Swapping side chains on a nanobody against a nucleotidyl transferase domain

The starting design is a nanobody (VHH) modelled against a polymerase nucleotidyl transferase domain-containing protein from Thermoproteota. Structures and outcomes alike are computed, not measured.

Target: MEIIKRRKRELRKRVELARGFLQSIYGYLSPMTAIIIGSTARGDFNQWSDIDLVIISDRFPENPIDRFRMVELKILPGIEPIPLRTADLMRLVEKKAPVLEDMVEGIFLVDDLGIRRVLLDRTKKRILDQNSRQ

Starting nanobody: QVQLQESGGGLVQAGGSLRLSCAASAAPVRFAYMGWYRQAPGKERAAAAAAGRGGLTPAADSVKGRFTISRDNAKNTVYLQMNSLKPEDTAVYYCAAVAIRGAFIEYWGQGTQVTVSS

Numbering runs sequentially along each chain, without an antibody scheme. The binder's Ala32, Tyr33, Tyr37, Val98, Ile100, Phe104 and Trp108 gather around a target helix bearing Pro64, Ile65 and Phe68, while its Leu56 reaches the target's Ile82 and Val99. Salt bridges join binder Arg30 to target Asp50, binder Arg53 to target Asp52 and Glu80, and binder Glu106 to target Arg69. Every swap is in the binder, and each mutant is built on and compared with the incumbent, the best design so far.

Would the binder bind better or worse after Gly54Tyr/Phe104Met? Better, the prediction says. In CDR2, Gly54 has no steady contact, whereas tyrosine lies against the target's Ile37, Ile82 and Val99 and hydrogen-bonds to its Asp52. In CDR3, Met104 keeps phenylalanine's partners, target Phe68, Arg69 and Glu72. Filling a greasy site with a polar edge plausibly helps, though neither swap is tested alone. This mutant becomes the incumbent.

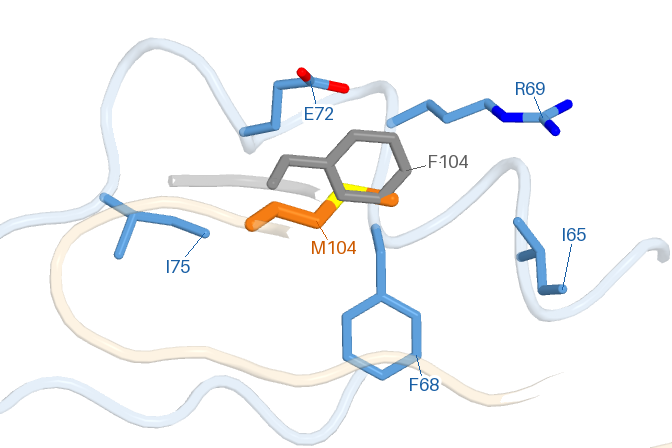
Phe104Met beside target Phe68, Arg69 and Glu72, with the old side chain gray, the new one orange and target residues blue. In every panel, a dashed line is a polar contact in that particular model; a bond that most other predictions lack is treated as absent in the text.

Would Tyr54Lys/Glu106Gln make a stronger or a weaker candidate? A much weaker one, by prediction. Lys54 forms a salt bridge with target Asp52 but gives up tyrosine's hydrophobic contacts. In CDR3, Gln106 removes a like-charge approach to target Glu72, yet trades the salt bridge with target Arg69 for a hydrogen bond. A new charge pair apparently cannot repay these losses.

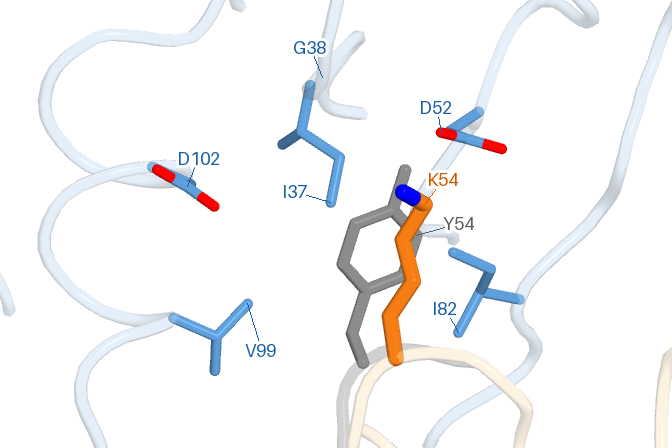
Tyr54Lys among target Ile37, Asp52, Ile82 and Val99.

How does Tyr54His/Met104Lys alter the way the binder recognises the target? Modelled recognition worsens sharply. His54 still hydrogen-bonds to target Asp52 and touches Ile82, but misses Ile37 and Val99. Lys104 leaves target Phe68 and Arg69 and only grazes Glu72. Both swaps shed nonpolar contact, a likely reason for the fall.

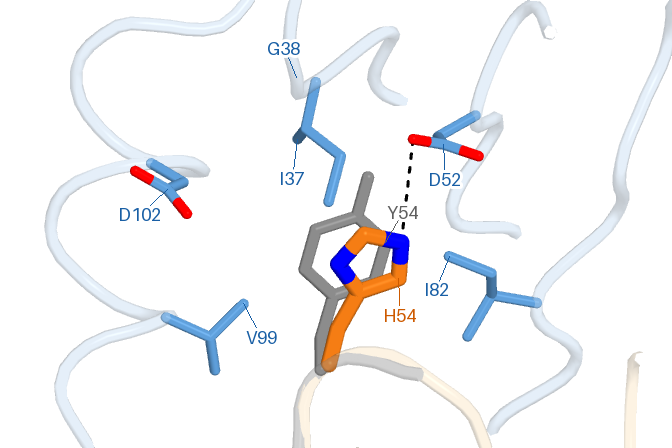
Tyr54His with target Ile37, Asp52, Ile82 and Val99.

What does Tyr33Leu/Leu56Val do to affinity? Predicted affinity increases. In CDR1, Leu33 covers the same target residues as tyrosine: Pro64, Ile65 and Phe68. In CDR2, Leu56 touches target Ile82, Leu92 and Val99, whereas valine settles on Leu84 and Leu92. Binder Ile100 also regains a contact with target Phe68. Smaller hydrophobic groups may fit more comfortably, though the contacts do not single out a cause. Both swaps join the incumbent.

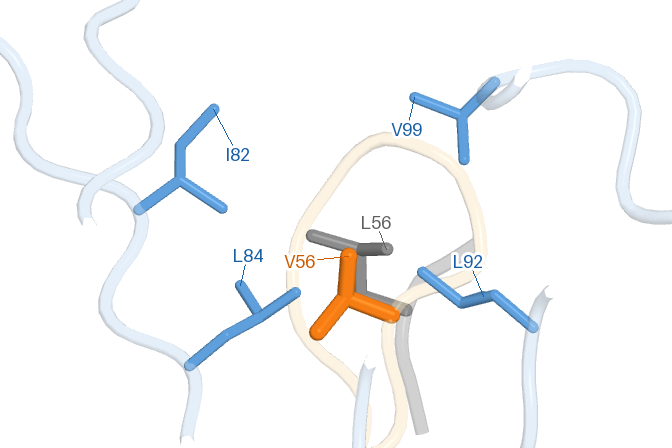
Leu56Val near target Ile82, Leu84, Leu92 and Val99.

Does Val56Phe/Glu106Asp cost us anything? Yes, some binding is predicted to be lost. Phe56 keeps target Leu84 but loses Leu92. Asp106 preserves the salt bridge to target Arg69, but the shorter side chain no longer reaches Ile65. Either loss of packing could be responsible.

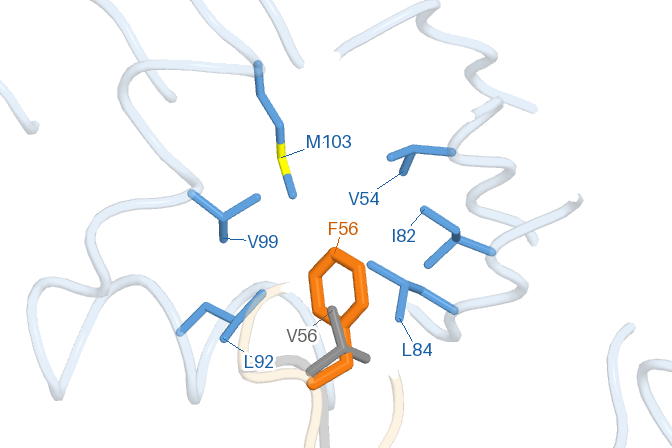
Val56Phe with target Leu84, Leu92 and Val99.

Does Leu33Arg/Tyr54Trp/Ile100Phe give the target a stronger partner than the incumbent? No, a far weaker one is predicted. The complex cannot be placed with confidence, so there are no new contacts to read. In the incumbent, all three positions meet hydrophobic target surface, with CDR3's Ile100 on Phe68, Ile75 and Glu80. Adding a charge and two bulkier groups may spoil that fit.

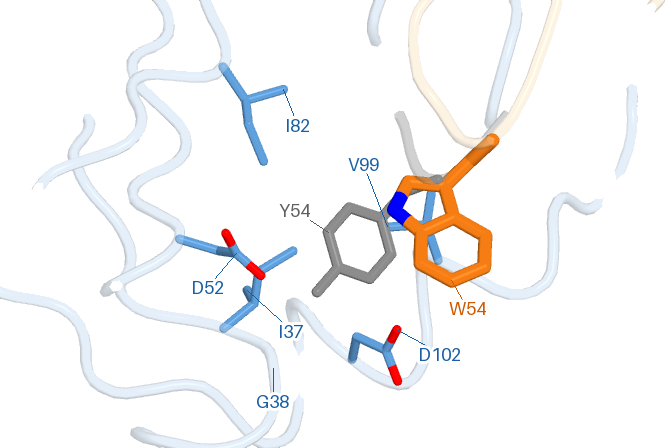
Tyr54Trp, with the mutant laid onto the incumbent's pose, near target Ile37, Asp52, Ile82 and Val99.

Is binding better or worse after Tyr54Phe/Ile100Val? Worse, in the model. Phe54 retains target Ile37, Ile82 and Val99 but, lacking a hydroxyl, cannot hydrogen-bond to Asp52. Val100 keeps target Phe68 and Ile75 and exchanges Glu80 for Pro81. Binder Val56 and Pro58 also lose packing. The hydroxyl seems useful, although the second swap clouds that inference.

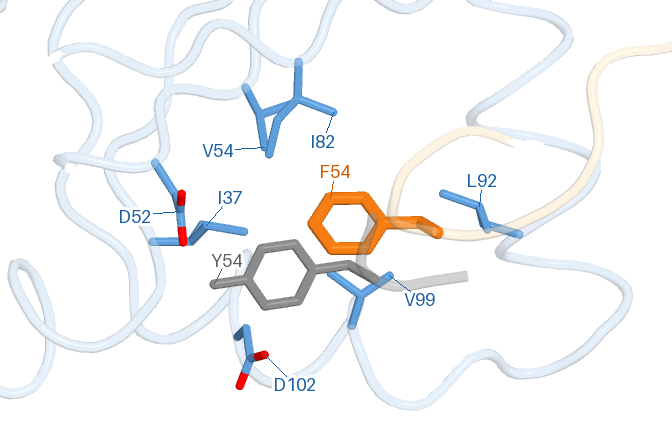
Tyr54Phe among target Ile37, Asp52, Ile82 and Val99.

Is Gly52Phe/Thr57Glu/Pro58Tyr a stronger or a weaker candidate? Stronger, the calculation suggests. All three swaps lie in CDR2. Where glycine makes no lasting contact, Phe52 nestles against target Pro64, Arg67, Phe68 and Pro83. Glu57 replaces a backbone hydrogen bond to target Arg91 with a salt bridge to Lys95. Tyr58 gives up a backbone hydrogen bond to target Arg67, keeps Pro64 and adds Glu62. Wider packing and a matched charge probably contribute, and all three swaps enter the incumbent together.

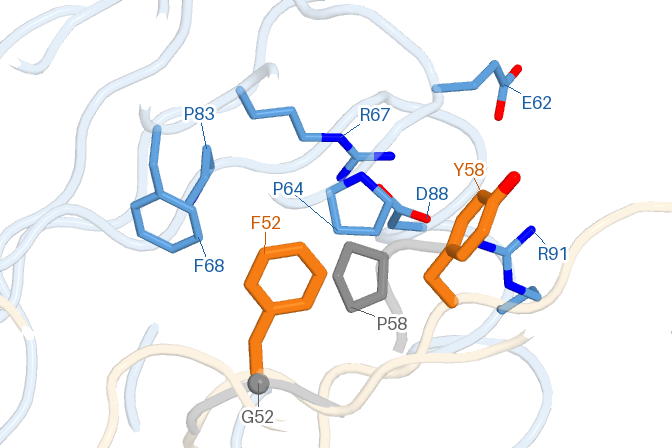
Pro58Tyr and Gly52Phe with target Glu62, Pro64, Arg67, Phe68 and Pro83.

What happens to recognition with Arg30Gly/Leu33Arg/Glu57Lys? It is predicted to deteriorate badly. Gly30, in CDR1, loses the salt bridge to target Asp50, and Lys57 loses the one to target Lys95. Arg33 merely brushes target Ile65, where leucine covers the hydrophobic patch. The pose shifts, and framework Tyr37 loses its hydrogen bonds to target Asn63 and the Ile65 backbone. Arginine at binder position 33 again accompanies a disturbed complex, perhaps because that patch offers its charge no partner.

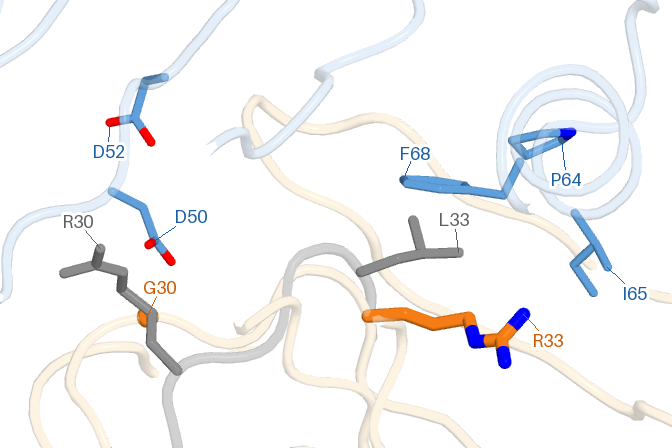
Leu33Arg and Arg30Gly with target Asp50, Pro64, Ile65 and Phe68.

How does affinity respond to Phe52Ile/Tyr58Arg? Computed affinity decreases. Ile52 holds target Phe68 and Pro83 but falls short of Pro64 and Arg67. Arg58 keeps tyrosine's partners and forms a salt bridge with target Glu62, but it also brings positive charge near target Arg67 and Arg91. Repulsion may offset the new bridge while the smaller Ile52 leaves space unfilled.

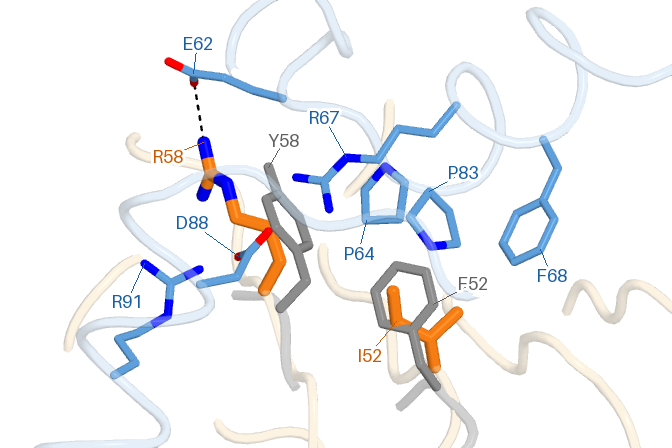
Phe52Ile and Tyr58Arg with target Glu62, Pro64, Arg67, Phe68 and Arg91.

Is there a price for Leu33Met/Phe52Glu? Yes, a large loss of predicted binding. Met33 keeps target Ile65 and Phe68 but drops Pro64. Glu52 abandons all the ring's contacts and scarcely reaches target Ile82. A carboxylate seems ill suited to this largely nonpolar site, even with target Arg67 nearby.

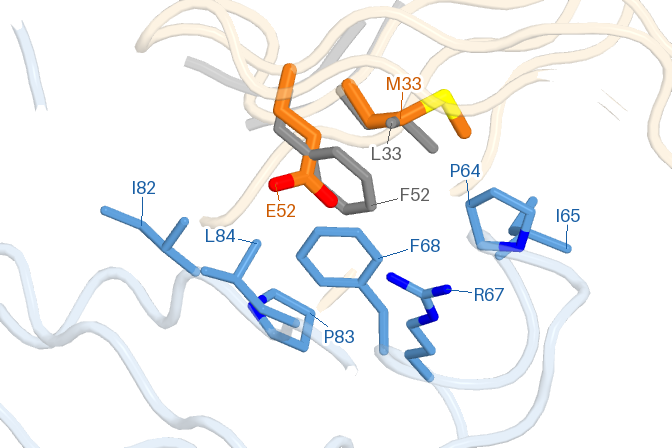
Phe52Glu and Leu33Met with target Pro64, Ile65, Phe68, Ile82 and Pro83.

Would Tyr54Asn/Tyr58Asn offer the target a stronger partner? No, the model gives a weaker one. Of tyrosine's target partners, Asn54 retains only Ile82. Asn58 stays on target Pro64 and hydrogen-bonds to Asp88, but leaves Glu62. Binder Phe52 also slips off target Pro64 and Arg67. Small amides apparently cannot replace the surface these rings cover.

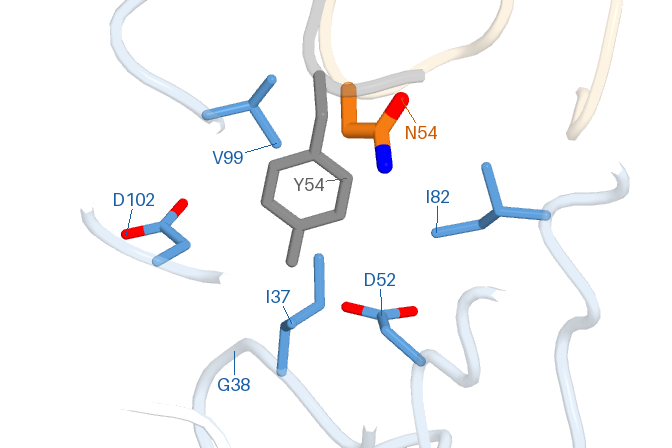
Tyr54Asn near target Ile37, Asp52, Ile82 and Val99.

Should we expect better or worse binding from Arg30Lys/Gly55Phe? Neither; it is predicted to be similar. Lys30 only skims target Asp50, losing arginine's salt bridge. In CDR2, Phe55 loses glycine's backbone hydrogen bond to target Lys95 and finds no steady partner. Binder Arg53 loses its bridge to target Glu80, while binder Phe52 gains target Leu84. These polar links may matter little, and the incumbent stays.

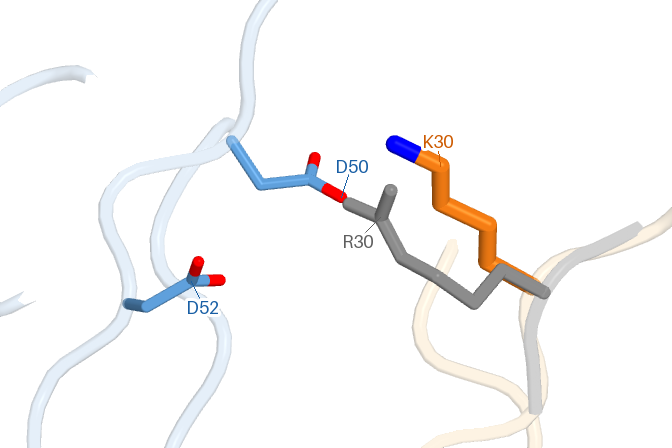
Arg30Lys beside target Asp50 and Asp52.

Does Val56Phe/Tyr58Phe make the candidate stronger or weaker? Neither; it is computed to be about equivalent. This time Phe56 extends beyond target Leu84 and Leu92 to Ile37, Val54, Ile82, Val99 and Met103. Phe58 keeps target Glu62 and Pro64, suggesting that the hydroxyl there is dispensable. However, binder Phe52 shifts from target Pro64 and Arg67 toward Ile82 and Leu84, and binder Leu33 loses target Ile65. Gains and losses may cancel, so the incumbent remains.

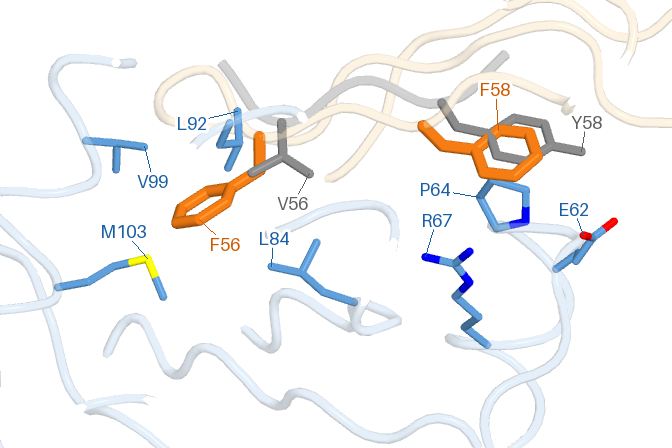
Val56Phe and Tyr58Phe with target Glu62, Pro64, Leu84, Leu92 and Val99.

How does Phe52Trp/Tyr58Phe/Ala96Tyr change recognition? Predicted recognition worsens greatly. Trp52 keeps phenylalanine's partners and adds target Ile82, and Phe58 keeps tyrosine's. In CDR3, Tyr96 presses on target Ile65, which alanine hardly touches, while binder Leu33 and Val98 both lose that residue. Since Tyr58Phe appeared in a neutral mutant, crowding by the two enlarged side chains is the likelier cause, though the contacts hardly explain so large a fall.

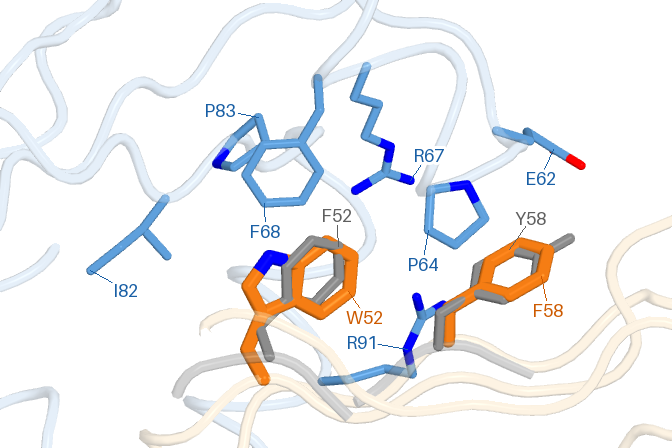
Phe52Trp and Tyr58Phe with target Glu62, Pro64, Arg67, Phe68 and Pro83.

What is the effect of Phe52Gln/Val56Gly on affinity? Modelled affinity drops steeply. Gln52 stays on target Pro64 and hydrogen-bonds to Arg67 and the Pro83 backbone, but loses Phe68. Gly56 has no side chain to offer target Leu84 and Leu92. Binder Tyr37 also loses its hydrogen bonds. The new polar links seem a poor exchange for hydrophobic packing.

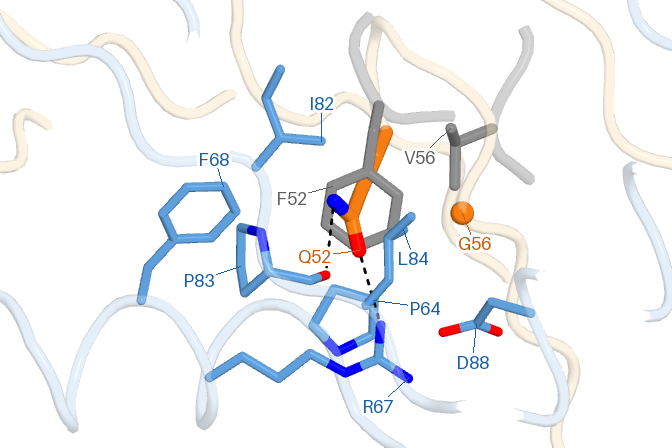
Phe52Gln and Val56Gly with target Pro64, Arg67, Phe68, Pro83 and Leu84.

Do we give up anything with Arg30Tyr/Gly102Phe? No, predicted binding holds about level. Tyr30 loses the salt bridge to target Asp50. In CDR3, Gly102 lightly touches target Ile75 and Pro77, and neither new ring makes a steady contact. Binder Arg101 gains a hydrogen bond to the backbone of target Trp48, while binder Arg53 again loses target Glu80. The Asp50 bridge looks expendable, but nothing here displaces the incumbent.

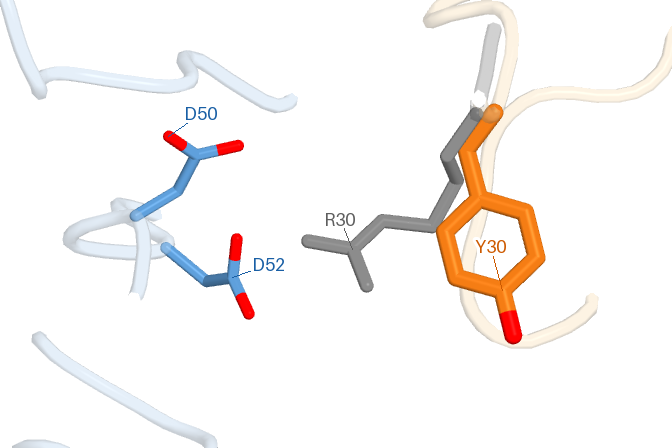
Arg30Tyr beside target Asp50 and Asp52.

Does the target find a stronger partner in Tyr54Trp/Ile100Asp? No, a much weaker one, according to the model. Trp54, despite its size, keeps only target Ile82 and loses the hydrogen bond to Asp52. Asp100 gives up isoleucine's contacts with target Ile75 and Pro81 and sets its negative charge beside Glu80. Poor fit and repulsion probably add together.

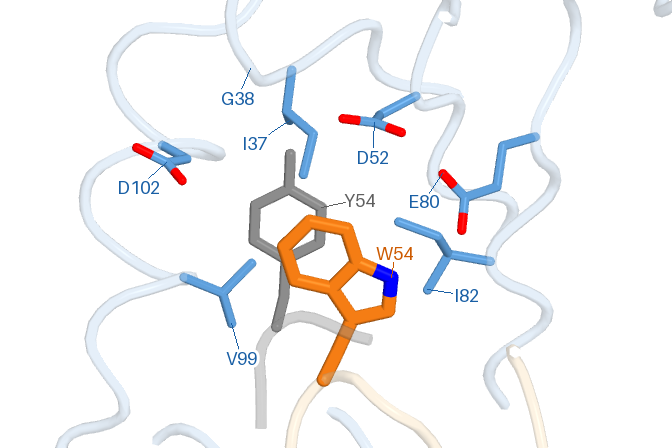
Tyr54Trp with target Ile37, Asp52, Glu80, Ile82 and Val99.

The best design overall is therefore the incumbent carrying Tyr33Leu/Gly52Phe/Gly54Tyr/Leu56Val/Thr57Glu/Pro58Tyr/Phe104Met. Its interface is modelled with confidence, and it is predicted to bind far better than the start.

Final nanobody: QVQLQESGGGLVQAGGSLRLSCAASAAPVRFALMGWYRQAPGKERAAAAAAFRYGVEYAADSVKGRFTISRDNAKNTVYLQMNSLKPEDTAVYYCAAVAIRGAMIEYWGQGTQVTVSS

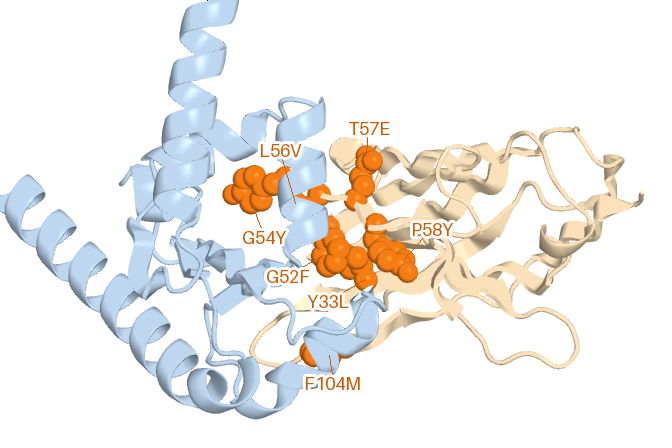
The whole final complex, with the target pale blue, the binder pale orange and the side chains that differ from the start as orange spheres.

So what does this target want? Because swaps came in groups, each single-position lesson is an inference, but the predictions favor well-fitted hydrophobic cover at two places. Around target Pro64, Ile65 and Phe68, they favor leucine at binder position 33, phenylalanine at 52, an aromatic ring at 58 and methionine at 104, supported by framework Tyr37. At target Ile37, Ile82 and Val99, they favor tyrosine at binder position 54, the only residue tried that both covers all three and hydrogen-bonds to target Asp52. Binder positions 56 and 100 suit nonpolar side chains, with valine and isoleucine in the best design.

Around that packing, the predictions favor keeping binder Glu57 opposite target Lys95 and binder Glu106 opposite target Arg69, while binder positions 30, 55 and 102 appear tolerant. They disfavor charged side chains at binder positions 33, 52, 54, 100 and 104, tryptophan at 52 or 54, and, most consistently, giving up hydrophobic packing to buy a new polar contact.